# Editing an antibody against an ArsR/SmtB family regulator

The starting design is an antibody Fv modelled against a metalloregulator ArsR/SmtB family transcription factor from Paracoccaceae. Its heavy chain (HC) lies against the target's strands, while its light chain (LC) reaches the neighbouring helices and a loop. All structures and effects on binding are a model's predictions, plausible perhaps, but unmeasured.

Target: MGTHERHLKVEEAKANGQVSFENEIPAISRFLKSISHEGRLQILCHLSSGEKTVGELEALLGVRQAAVSQQLSRLRNDGLVQCRRSGKSIIYRLKRQECSEQLGALHHFLGKDQG

Starting design: VH: EVQLVESGGGLIQPGGSLRLSCVVSGFTVSDPDMSWIRQAPGKGLEWVSVISLLDPPKYADSVKGRFTISRDSSQNTLYLQMNSLRAEDTAVYYCAREEWVIDAWGQGTLVTVSS VL: DIQMTQSPSPLSASVGDRVTITCQASQDVFLNLNWYQQKPGKAPKLLIHDATSLQAGVPSRFSGSGSGTDFTFTISSLQPEDIATYYCQQDFSVPYTFGGGTKVEIK

Predicted complex (target, then binder):
């Protein structure tokens, strides 16, 4: 592919309204830092199937409530989850609803390299 | 039926203080996140503050150190204590419920700060 | 802070017209974008949440599309009761920020 063809492809991509990576880098970096912990990644994977109580997440992860709550606090601060009270329970959901697709993509690329 | 009713607005001199109240019904004020949002006459909407279930309250930079958000579950009421008021704080102040997103608003209460 | 740029403002259209309002975020907000309607003298009302989801009880002529930084709000067939100012709002990060508003008028 010559220099002229590469230039034309770049011009076509800009004309199609593709987003610059510079605008996305801070959000991507925060996301990657947040999911670099096994417990936080597991929480996000479980929340991809729907909202869950803290108790349900404890059961699913097999850990104590304090450990789950600490990781949930980090995920709230990173903007990946949100919570509300329902009766005596605190319920969590993904704040970024597309997160399950992003995790699936990461699994596809990174899971292949676990050899 | 979800209702949010603001009160406590009025005319105040610069440097003065006011406390806004928002009495809610149809839900418990401490279950969701709750926000104050303001609108200067003829202008757009500006988020002011949020009180969260598990995290410290947060404030817009323009009001930090002067405004305090709080809530009282026994009276089912959200509050905004506004100190050191300035002319640019003149606005209609809305109480808003955040059930995953801001989905319900009161009718607002007018605060006018002028000599 | 994430700046929200909304256009056009204002907008005049006829009853039955398709109305399109755009909203651009200064950085990626993913699907964390909501649309509100505010009629004169009234509080804002949620129409679209999470960029594309229609709030319960809102007429199907209202729709939203987009993700990331570029979002579109559409009224498929403008009705007289749709005279209002429309705001986009990101709730990806605090401070939550709103677009400048688009006042829709019937000509």
């Amino acid at each position: 592919m010559g220099t002229h063809e590469r230039h034309l492809k770049v011009e076509e991509a800009k004309a199609n309204g593709q987003v610059s990576f510079e605008n996305e880098i801070p959000a991507i970096s925060r996301f990657l830092k947040s999911i670099s912990h096994e417990g936080r990644l597991q929480i996000l994977c479980h929340l991809s199937s729907g909202e869950k109580t803290v108790g349900e997440l404890e059961a699913l992860l097999g850990v104590r409530q304090a450990a789950v709550s600490q990781q949930l606090s980090r995920l709230r601060n990173d903007g990946l989850v949100q919570c509300r009270r329902s009766g005596k329970s605190i319920i969590y959901r993904l704040k970024r609803q597309e997160c399950s697709e992003q995790l699936g993509a990461l699994h596809h690329f990174l899971g292949k390299d676990q050899g | 039926e979800v209702q949010l009713v603001e009160s406590g607005g009025g005319l105040i001199q610069p440097g003065g203080s006011l406390r806004l109240s928002c009495v809610v019904s149809g839900f418990t004020v401490s279950d969701p996140d709750m926000s104050w949002i303001r609108q200067a006459p003829g202008k757009g909407l500006e988020w002011v503050s949020v009180i969260s279930l598990l995290d410290p309250p947060k404030y817009a930079d323009s009001v930090k150190g002067r405004f305090t958000i709080s809530r009282d579950s026994s009276q089912n009421t959200l509050y905004l204590q506004m100190n050191s008021l300035r002319a640019e704080d003149t606005a209609v102040y809305y109480c808003a419920r955040e059930e995953w997103v801001i989905d319900a608003w009161g009718q607002g209460t007018l605060v006018t700060v002028s000599s | 802070d994430i700046q929200m740029t909304q256009s056009p403002s204002p907008l005049s259209a006829s009853v039955g017209d398709r109305v399109t309002i755009t909203c651009q975020a200064s950085q990626d907000v993913f699907l964390n974008l909501n649309w509100y309607q505010q009629k004169p003298g009234k509080a804002p009302k949620l129409l679209i949440h999470d960029a594309t989801s229609l709030q319960a009880g809102v007429p199907s002529r209202f729709s939203g599309s987009g993700s990331g930084t570029d979002f579109t709000f559409t009224i498929s067939s403008l009705q007289p009761e749709d005279i209002a100012t429309y705001y986009c709002q990101q709730d990806f990060s605090v401070p939550y920020t709103f677009g400048g508003g688009t006042k829709v008028e019937i000509k």

Numbering is sequential along each chain. Antibody residues are marked HC or LC; unmarked residues are the target's. HC Trp100 lies across Gln82 to Arg84 and Ile91 to Arg93, while HC Asp55, HC Glu99 and LC Asp50 form salt bridges with Arg76, Arg84 and Arg93, respectively. This design is the current lead until a mutant surpasses it.

## HC P32L

Problem: HC Pro32 has no steady target contact. What does leucine change?

Solution: The prediction is essentially unchanged. Leucine only grazes Arg84, and the edit is set aside.

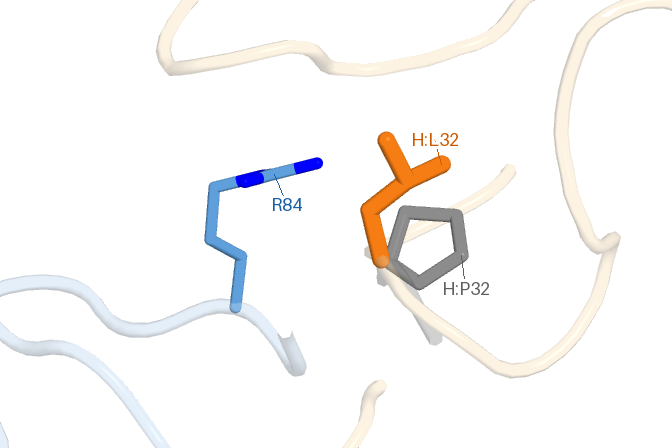
HC P32L beside Arg84, with the old side chain gray, the new one orange and target residues blue. In every panel, a dashed line is a polar contact in that particular model; a bond that most other predictions lack is treated as absent in the text.

## LC F30W and N32I

Problem: LC Phe30 packs against Ala27, Arg96 and Glu98; LC Asn32 hydrogen-bonds to the Lys95 backbone. How do tryptophan and isoleucine fare?

Solution: The predicted loss is large. The mutant cannot be placed reliably, so contacts offer no explanation.

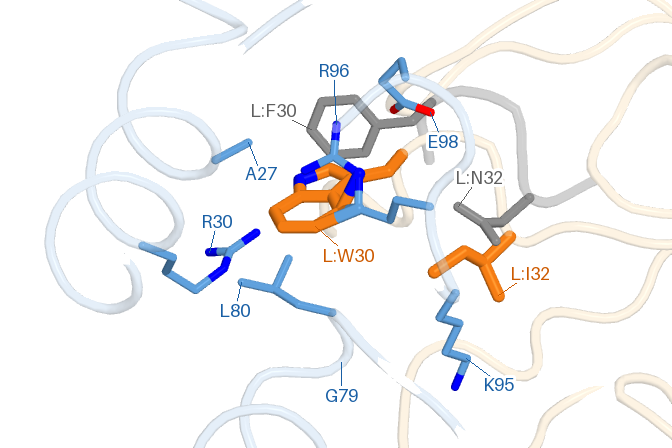
LC F30W and N32I near Ala27, Lys95 and Arg96.

## HC L53F and LC N32Q

Problem: HC Leu53 rests on Arg84, Arg85 and Ile90, and LC Asn32 bonds to Lys95. What if both grow?

Solution: The modelled interface deteriorates. Phenylalanine loses Arg84, glutamine merely packs against Lys95, and HC Trp100 loses its backbone hydrogen bond to Gln82. Either edit could be responsible.

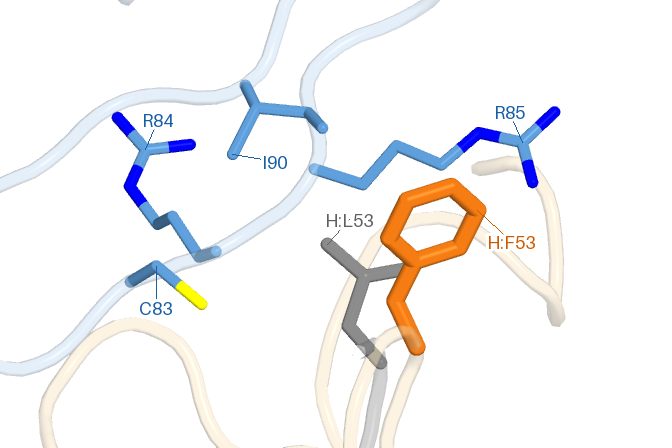
HC L53F with Arg84, Arg85 and Ile90.

## HC P32L with LC D28G, F30W and D91T

Problem: HC Pro32 and LC Asp28 lack steady contacts, LC Phe30 touches Ala27, Arg96 and Glu98, and LC Asp91 makes a backbone hydrogen bond to Lys95. What follows from replacing all four?

Solution: A predicted gain makes this the current lead. LC Gly28 bonds backbone to backbone with Asn23, LC Trp30 covers Ala27, Ile28, Arg96 and Gln102, and LC Thr91 keeps the Lys95 bond. HC Leu32 grazes Arg84, and LC Phe92 shifts to Ala27 and Arg30. Broader helix contact may help, though no single edit can be credited.

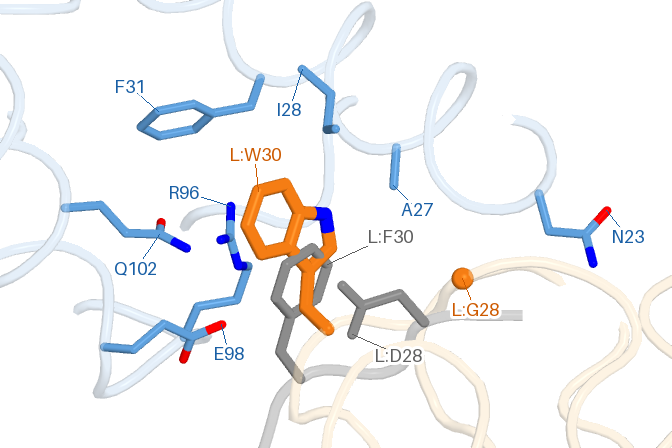
LC F30W and D28G near Asn23, Ala27, Ile28 and Arg96.

## HC L53G with LC D50E, S53G and F92L

Problem: HC Leu53 packs against Cys83, Arg84, Arg85 and Ile90, LC Asp50 against Gln97, and LC Phe92 against Ala27 and Arg30. LC Ser53 has no steady partner. How does this combination fare?

Solution: The modelled interface deteriorates sharply. LC Glu50 pairs with Arg93, but HC Gly53 only brushes Arg85, LC Leu92 leaves the helix, and salt bridges to Arg84 and Arg85 vanish. Lost packing probably outweighs the new pairing.

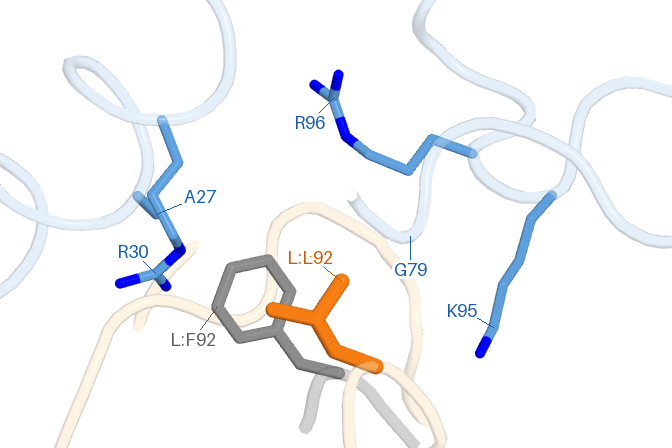
LC F92L with Ala27, Arg30 and Lys95.

## HC L53Y

Problem: HC Leu53 sits against Cys83 to Arg85 and Ile90. Does tyrosine suit this spot?

Solution: A large predicted loss follows, with no dependable pose. The ring may be too bulky here.

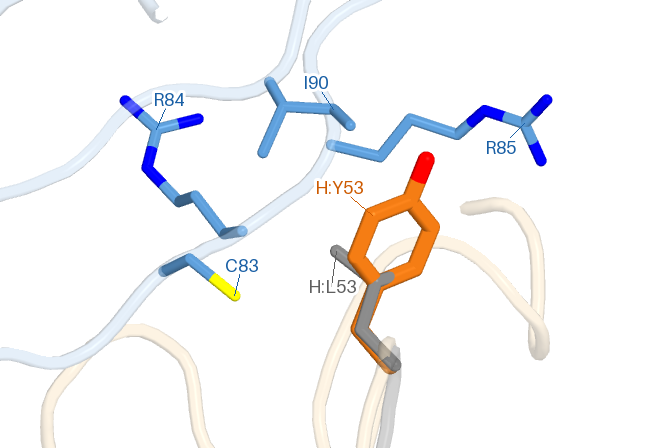
HC L53Y beside Cys83, Arg84, Arg85 and Ile90.

## HC L54N and D55S with LC W30F and S53D

Problem: HC Leu54 touches Arg76, Cys83 and Ile90, HC Asp55 pairs with Arg76, and LC Trp30 covers Ala27, Ile28, Arg96 and Gln102. LC Ser53 is free. What do these four edits do?

Solution: The result is a predicted loss, in a different pose. LC Phe30 now meets Arg76 and Cys83, and LC Asp53 pairs with Lys95 and Arg96. The edited HC residues scarcely contact the target, suggesting that their predecessors helped fix the orientation.

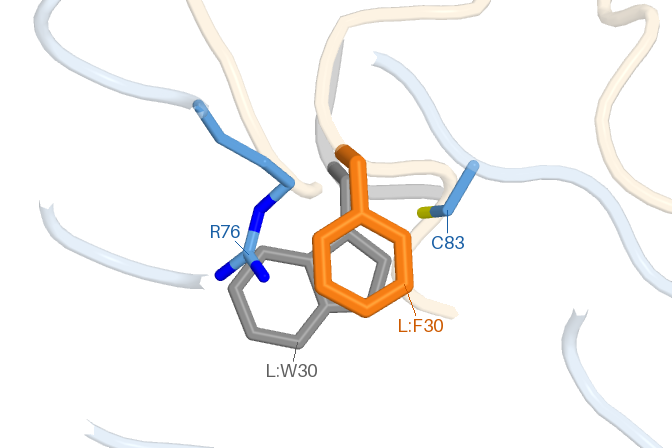
LC W30F near Arg76 and Cys83, with the old binder laid onto the new pose.

## HC L53A

Problem: HC Leu53 contacts Cys83 to Arg85 and Ile90. What happens with alanine's single methyl group?

Solution: The modelled interface deteriorates greatly. Alanine makes only a backbone hydrogen bond to Arg85, and the salt bridges to Arg84 and Arg85 break. Leucine's packing probably supports those pairs.

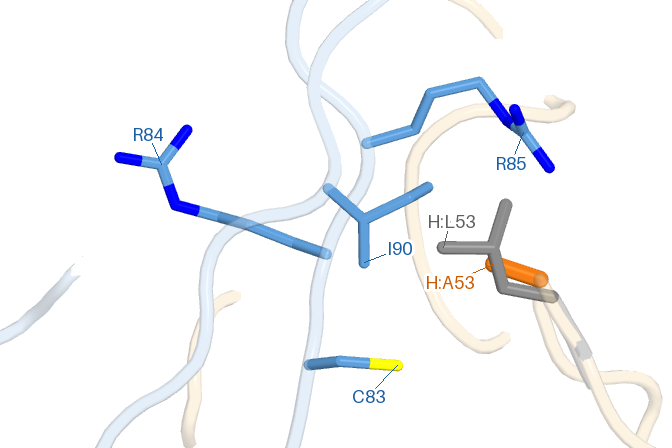
HC L53A beside Cys83, Arg84, Arg85 and Ile90.

## LC F92Y

Problem: LC Phe92 packs against Ala27 and Arg30, with a backbone hydrogen bond to the latter. What does an added hydroxyl do?

Solution: It brings a large predicted gain, and this mutant becomes the current lead. Tyrosine keeps the packing and hydrogen-bonds to Arg30, while LC Thr69 gains a bond to Ser20. A ring with a polar tip seems to suit a surface combining alanine and arginine.

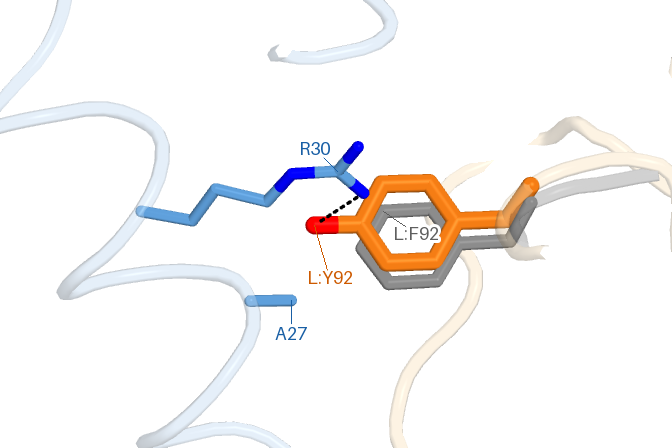
LC F92Y with Ala27 and Arg30.

## HC S30D and L54R

Problem: HC Ser30 grazes Arg85; HC Leu54 packs against Arg76, Cys83 and Ile90. How do charged replacements fare?

Solution: The modelled interface deteriorates. Aspartate still only grazes Arg85. Arginine makes a backbone hydrogen bond to Arg76 but loses Ile90, and its positive charge beside Arg76 is the likelier problem.

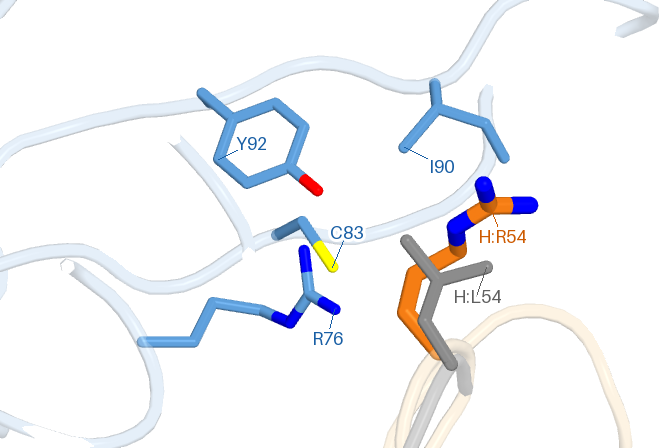
HC L54R with Arg76, Cys83 and Ile90.

## HC W100R

Problem: HC Trp100 spans Gln82 to Arg84, Ile91 and Arg93. What changes with arginine?

Solution: A predicted loss results. Arginine packs only against the like-charged Arg93, and HC Glu99 switches from Arg84 to Arg93. A flexible cation apparently cannot replace the broad indole ring.

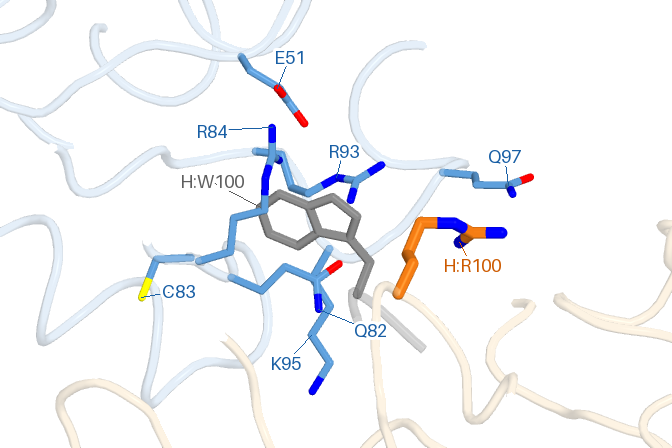
HC W100R near Gln82, Arg84 and Arg93.

## HC S30G and L32F with LC G28A and Y92H

Problem: HC Ser30 and HC Leu32 brush Arg85 and Arg84, respectively. LC Gly28 bonds to Asn23, and LC Tyr92 holds Ala27 and Arg30. What do the replacements do together?

Solution: The predicted loss is large. LC Ala28 trades the Asn23 bond for packing against Glu24, LC His92 turns to Lys95, and HC Phe32 has no steady contact. Reduced hold on the helix is a plausible cause.

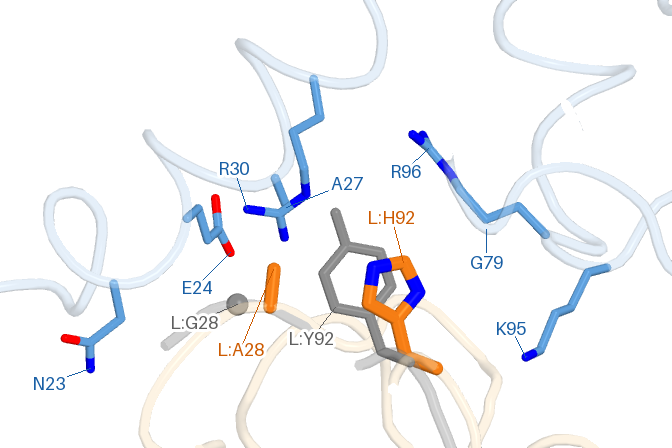
LC Y92H and G28A near Asn23, Glu24, Arg30 and Lys95.

## HC L53F and LC W30Y

Problem: HC Leu53 touches Cys83 to Arg85 and Ile90; LC Trp30 touches Ala27, Ile28, Arg96, Glu98 and Gln102. How do phenylalanine and tyrosine compare?

Solution: The modelled interface deteriorates severely. Phenylalanine keeps leucine's partners, but tyrosine retains only Arg96 and Glu98. Backbone hydrogen bonds to Asn23, Gln82 and Glu98 also disappear, so both chains may be seated less well.

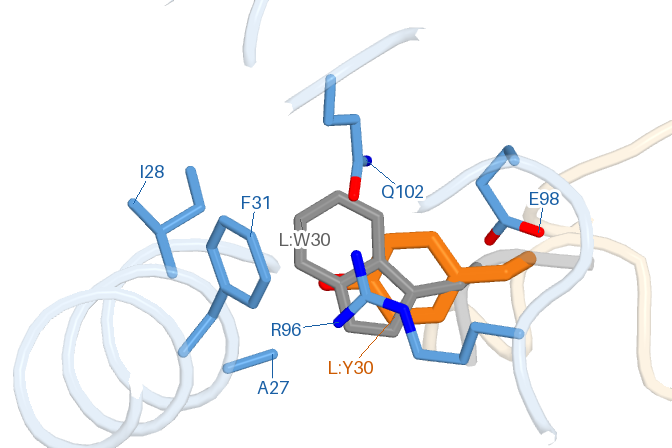
LC W30Y with Ala27, Ile28, Arg96 and Glu98.

## LC L31K and N32I

Problem: LC Leu31 packs against Glu98 and bonds to it through the backbone; LC Asn32 now only skims Lys95 and Arg96. What do lysine and isoleucine bring?

Solution: The modelled interface improves, and the pair joins the current lead. Lysine preserves the Glu98 contacts, perhaps with favorable charge, while isoleucine packs against Lys95 and Arg96. N32I accompanied a large predicted loss earlier, so context seems to matter.

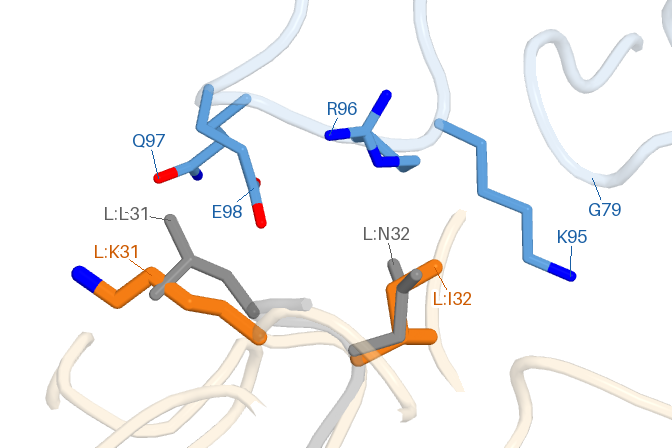
LC L31K and N32I with Lys95, Arg96 and Glu98.

## LC W30F and Y92F

Problem: LC Trp30 covers Ala27, Ile28, Phe31 and Arg96, and LC Tyr92 hydrogen-bonds to Arg30. What if both return to phenylalanine?

Solution: The reversal gives a predicted loss. Contact with Phe31 and the Arg30 hydrogen bond both go, consistent with a role for the larger ring and the hydroxyl.

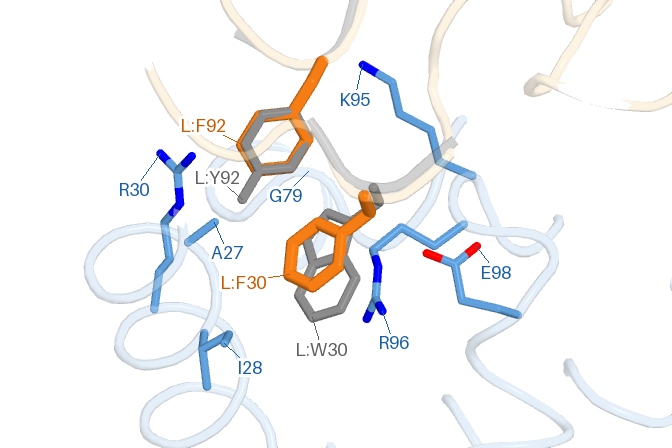
LC W30F and Y92F near Ala27, Ile28 and Arg30.

## LC S93D

Problem: LC Ser93 lightly touches Arg30. Does a negative charge matter here?

Solution: The modelled interface holds level, and the edit is not kept. A salt bridge to Arg30 forms, but the cost of shedding water may offset it.

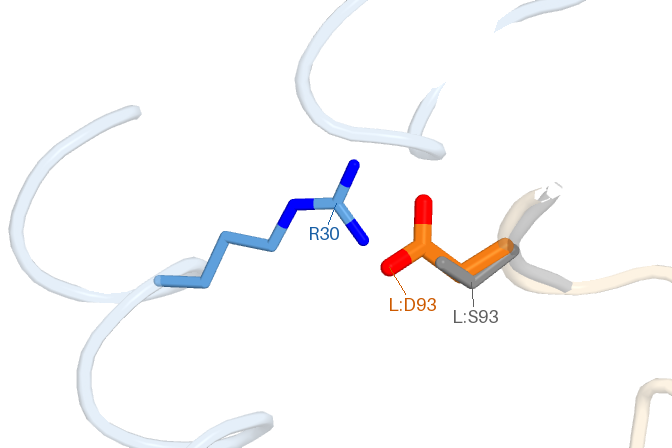
LC S93D beside Arg30.

## HC L54F

Problem: HC Leu54 rests on Arg76, Cys83 and Ile90. How does a ring fare?

Solution: There is no clear predicted change, so the current lead stands. Phenylalanine keeps all those partners, though HC Leu53 loses Ile90. This position appears to tolerate extra bulk.

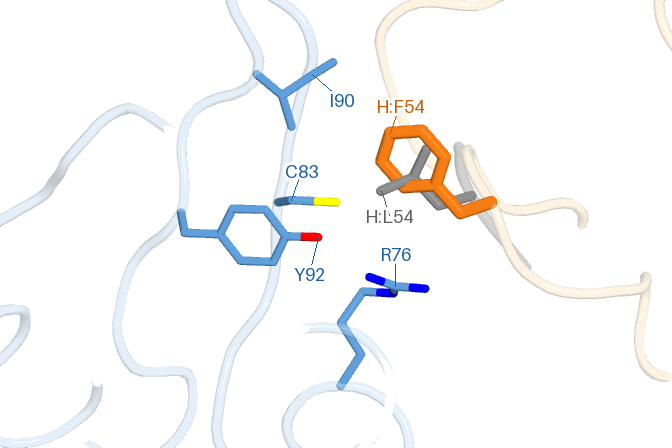
HC L54F with Arg76, Cys83 and Ile90.

## What this target wants from a binder

The best design carries HC P32L and LC D28G, F30W, L31K, N32I, D91T and F92Y. It shows a large predicted gain over the start, with a confidently modelled interface.

Final design: VH: EVQLVESGGGLIQPGGSLRLSCVVSGFTVSDLDMSWIRQAPGKGLEWVSVISLLDPPKYADSVKGRFTISRDSSQNTLYLQMNSLRAEDTAVYYCAREEWVIDAWGQGTLVTVSS VL: DIQMTQSPSPLSASVGDRVTITCQASQGVWKILNWYQQKPGKAPKLLIHDATSLQAGVPSRFSGSGSGTDFTFTISSLQPEDIATYYCQQTYSVPYTFGGGTKVEIK

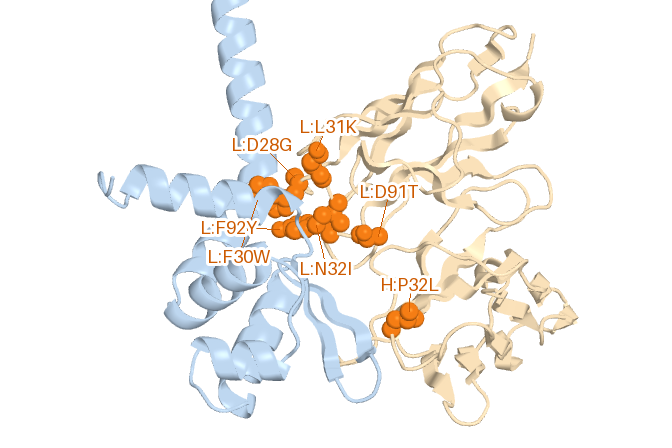
The final complex, with the target pale blue, the binder pale orange and changed side chains as orange spheres.

On the strand side, the predictions favor leucine at HC 53, leucine or phenylalanine at HC 54, and tryptophan at HC 100. Around them, acidic HC Asp31, HC Glu99 and HC Asp55 pair with Arg85, Arg84 and Arg76.

On the helix side, they favor LC Tyr92 against Ala27 and Arg30, with LC Trp30 over Ala27, Ile28 and Phe31. LC Gly28 bonding to Asn23, LC Lys31 at Glu98 and LC Ile32 against Lys95 and Arg96 complete the fit, though these residues and LC Trp30 were tested only in combinations.

The predictions argue against shrinking or enlarging HC Leu53, placing arginine beside the target's arginines, and using smaller side chains at LC 30 or 92. An extra salt bridge alone need not bring a predicted gain.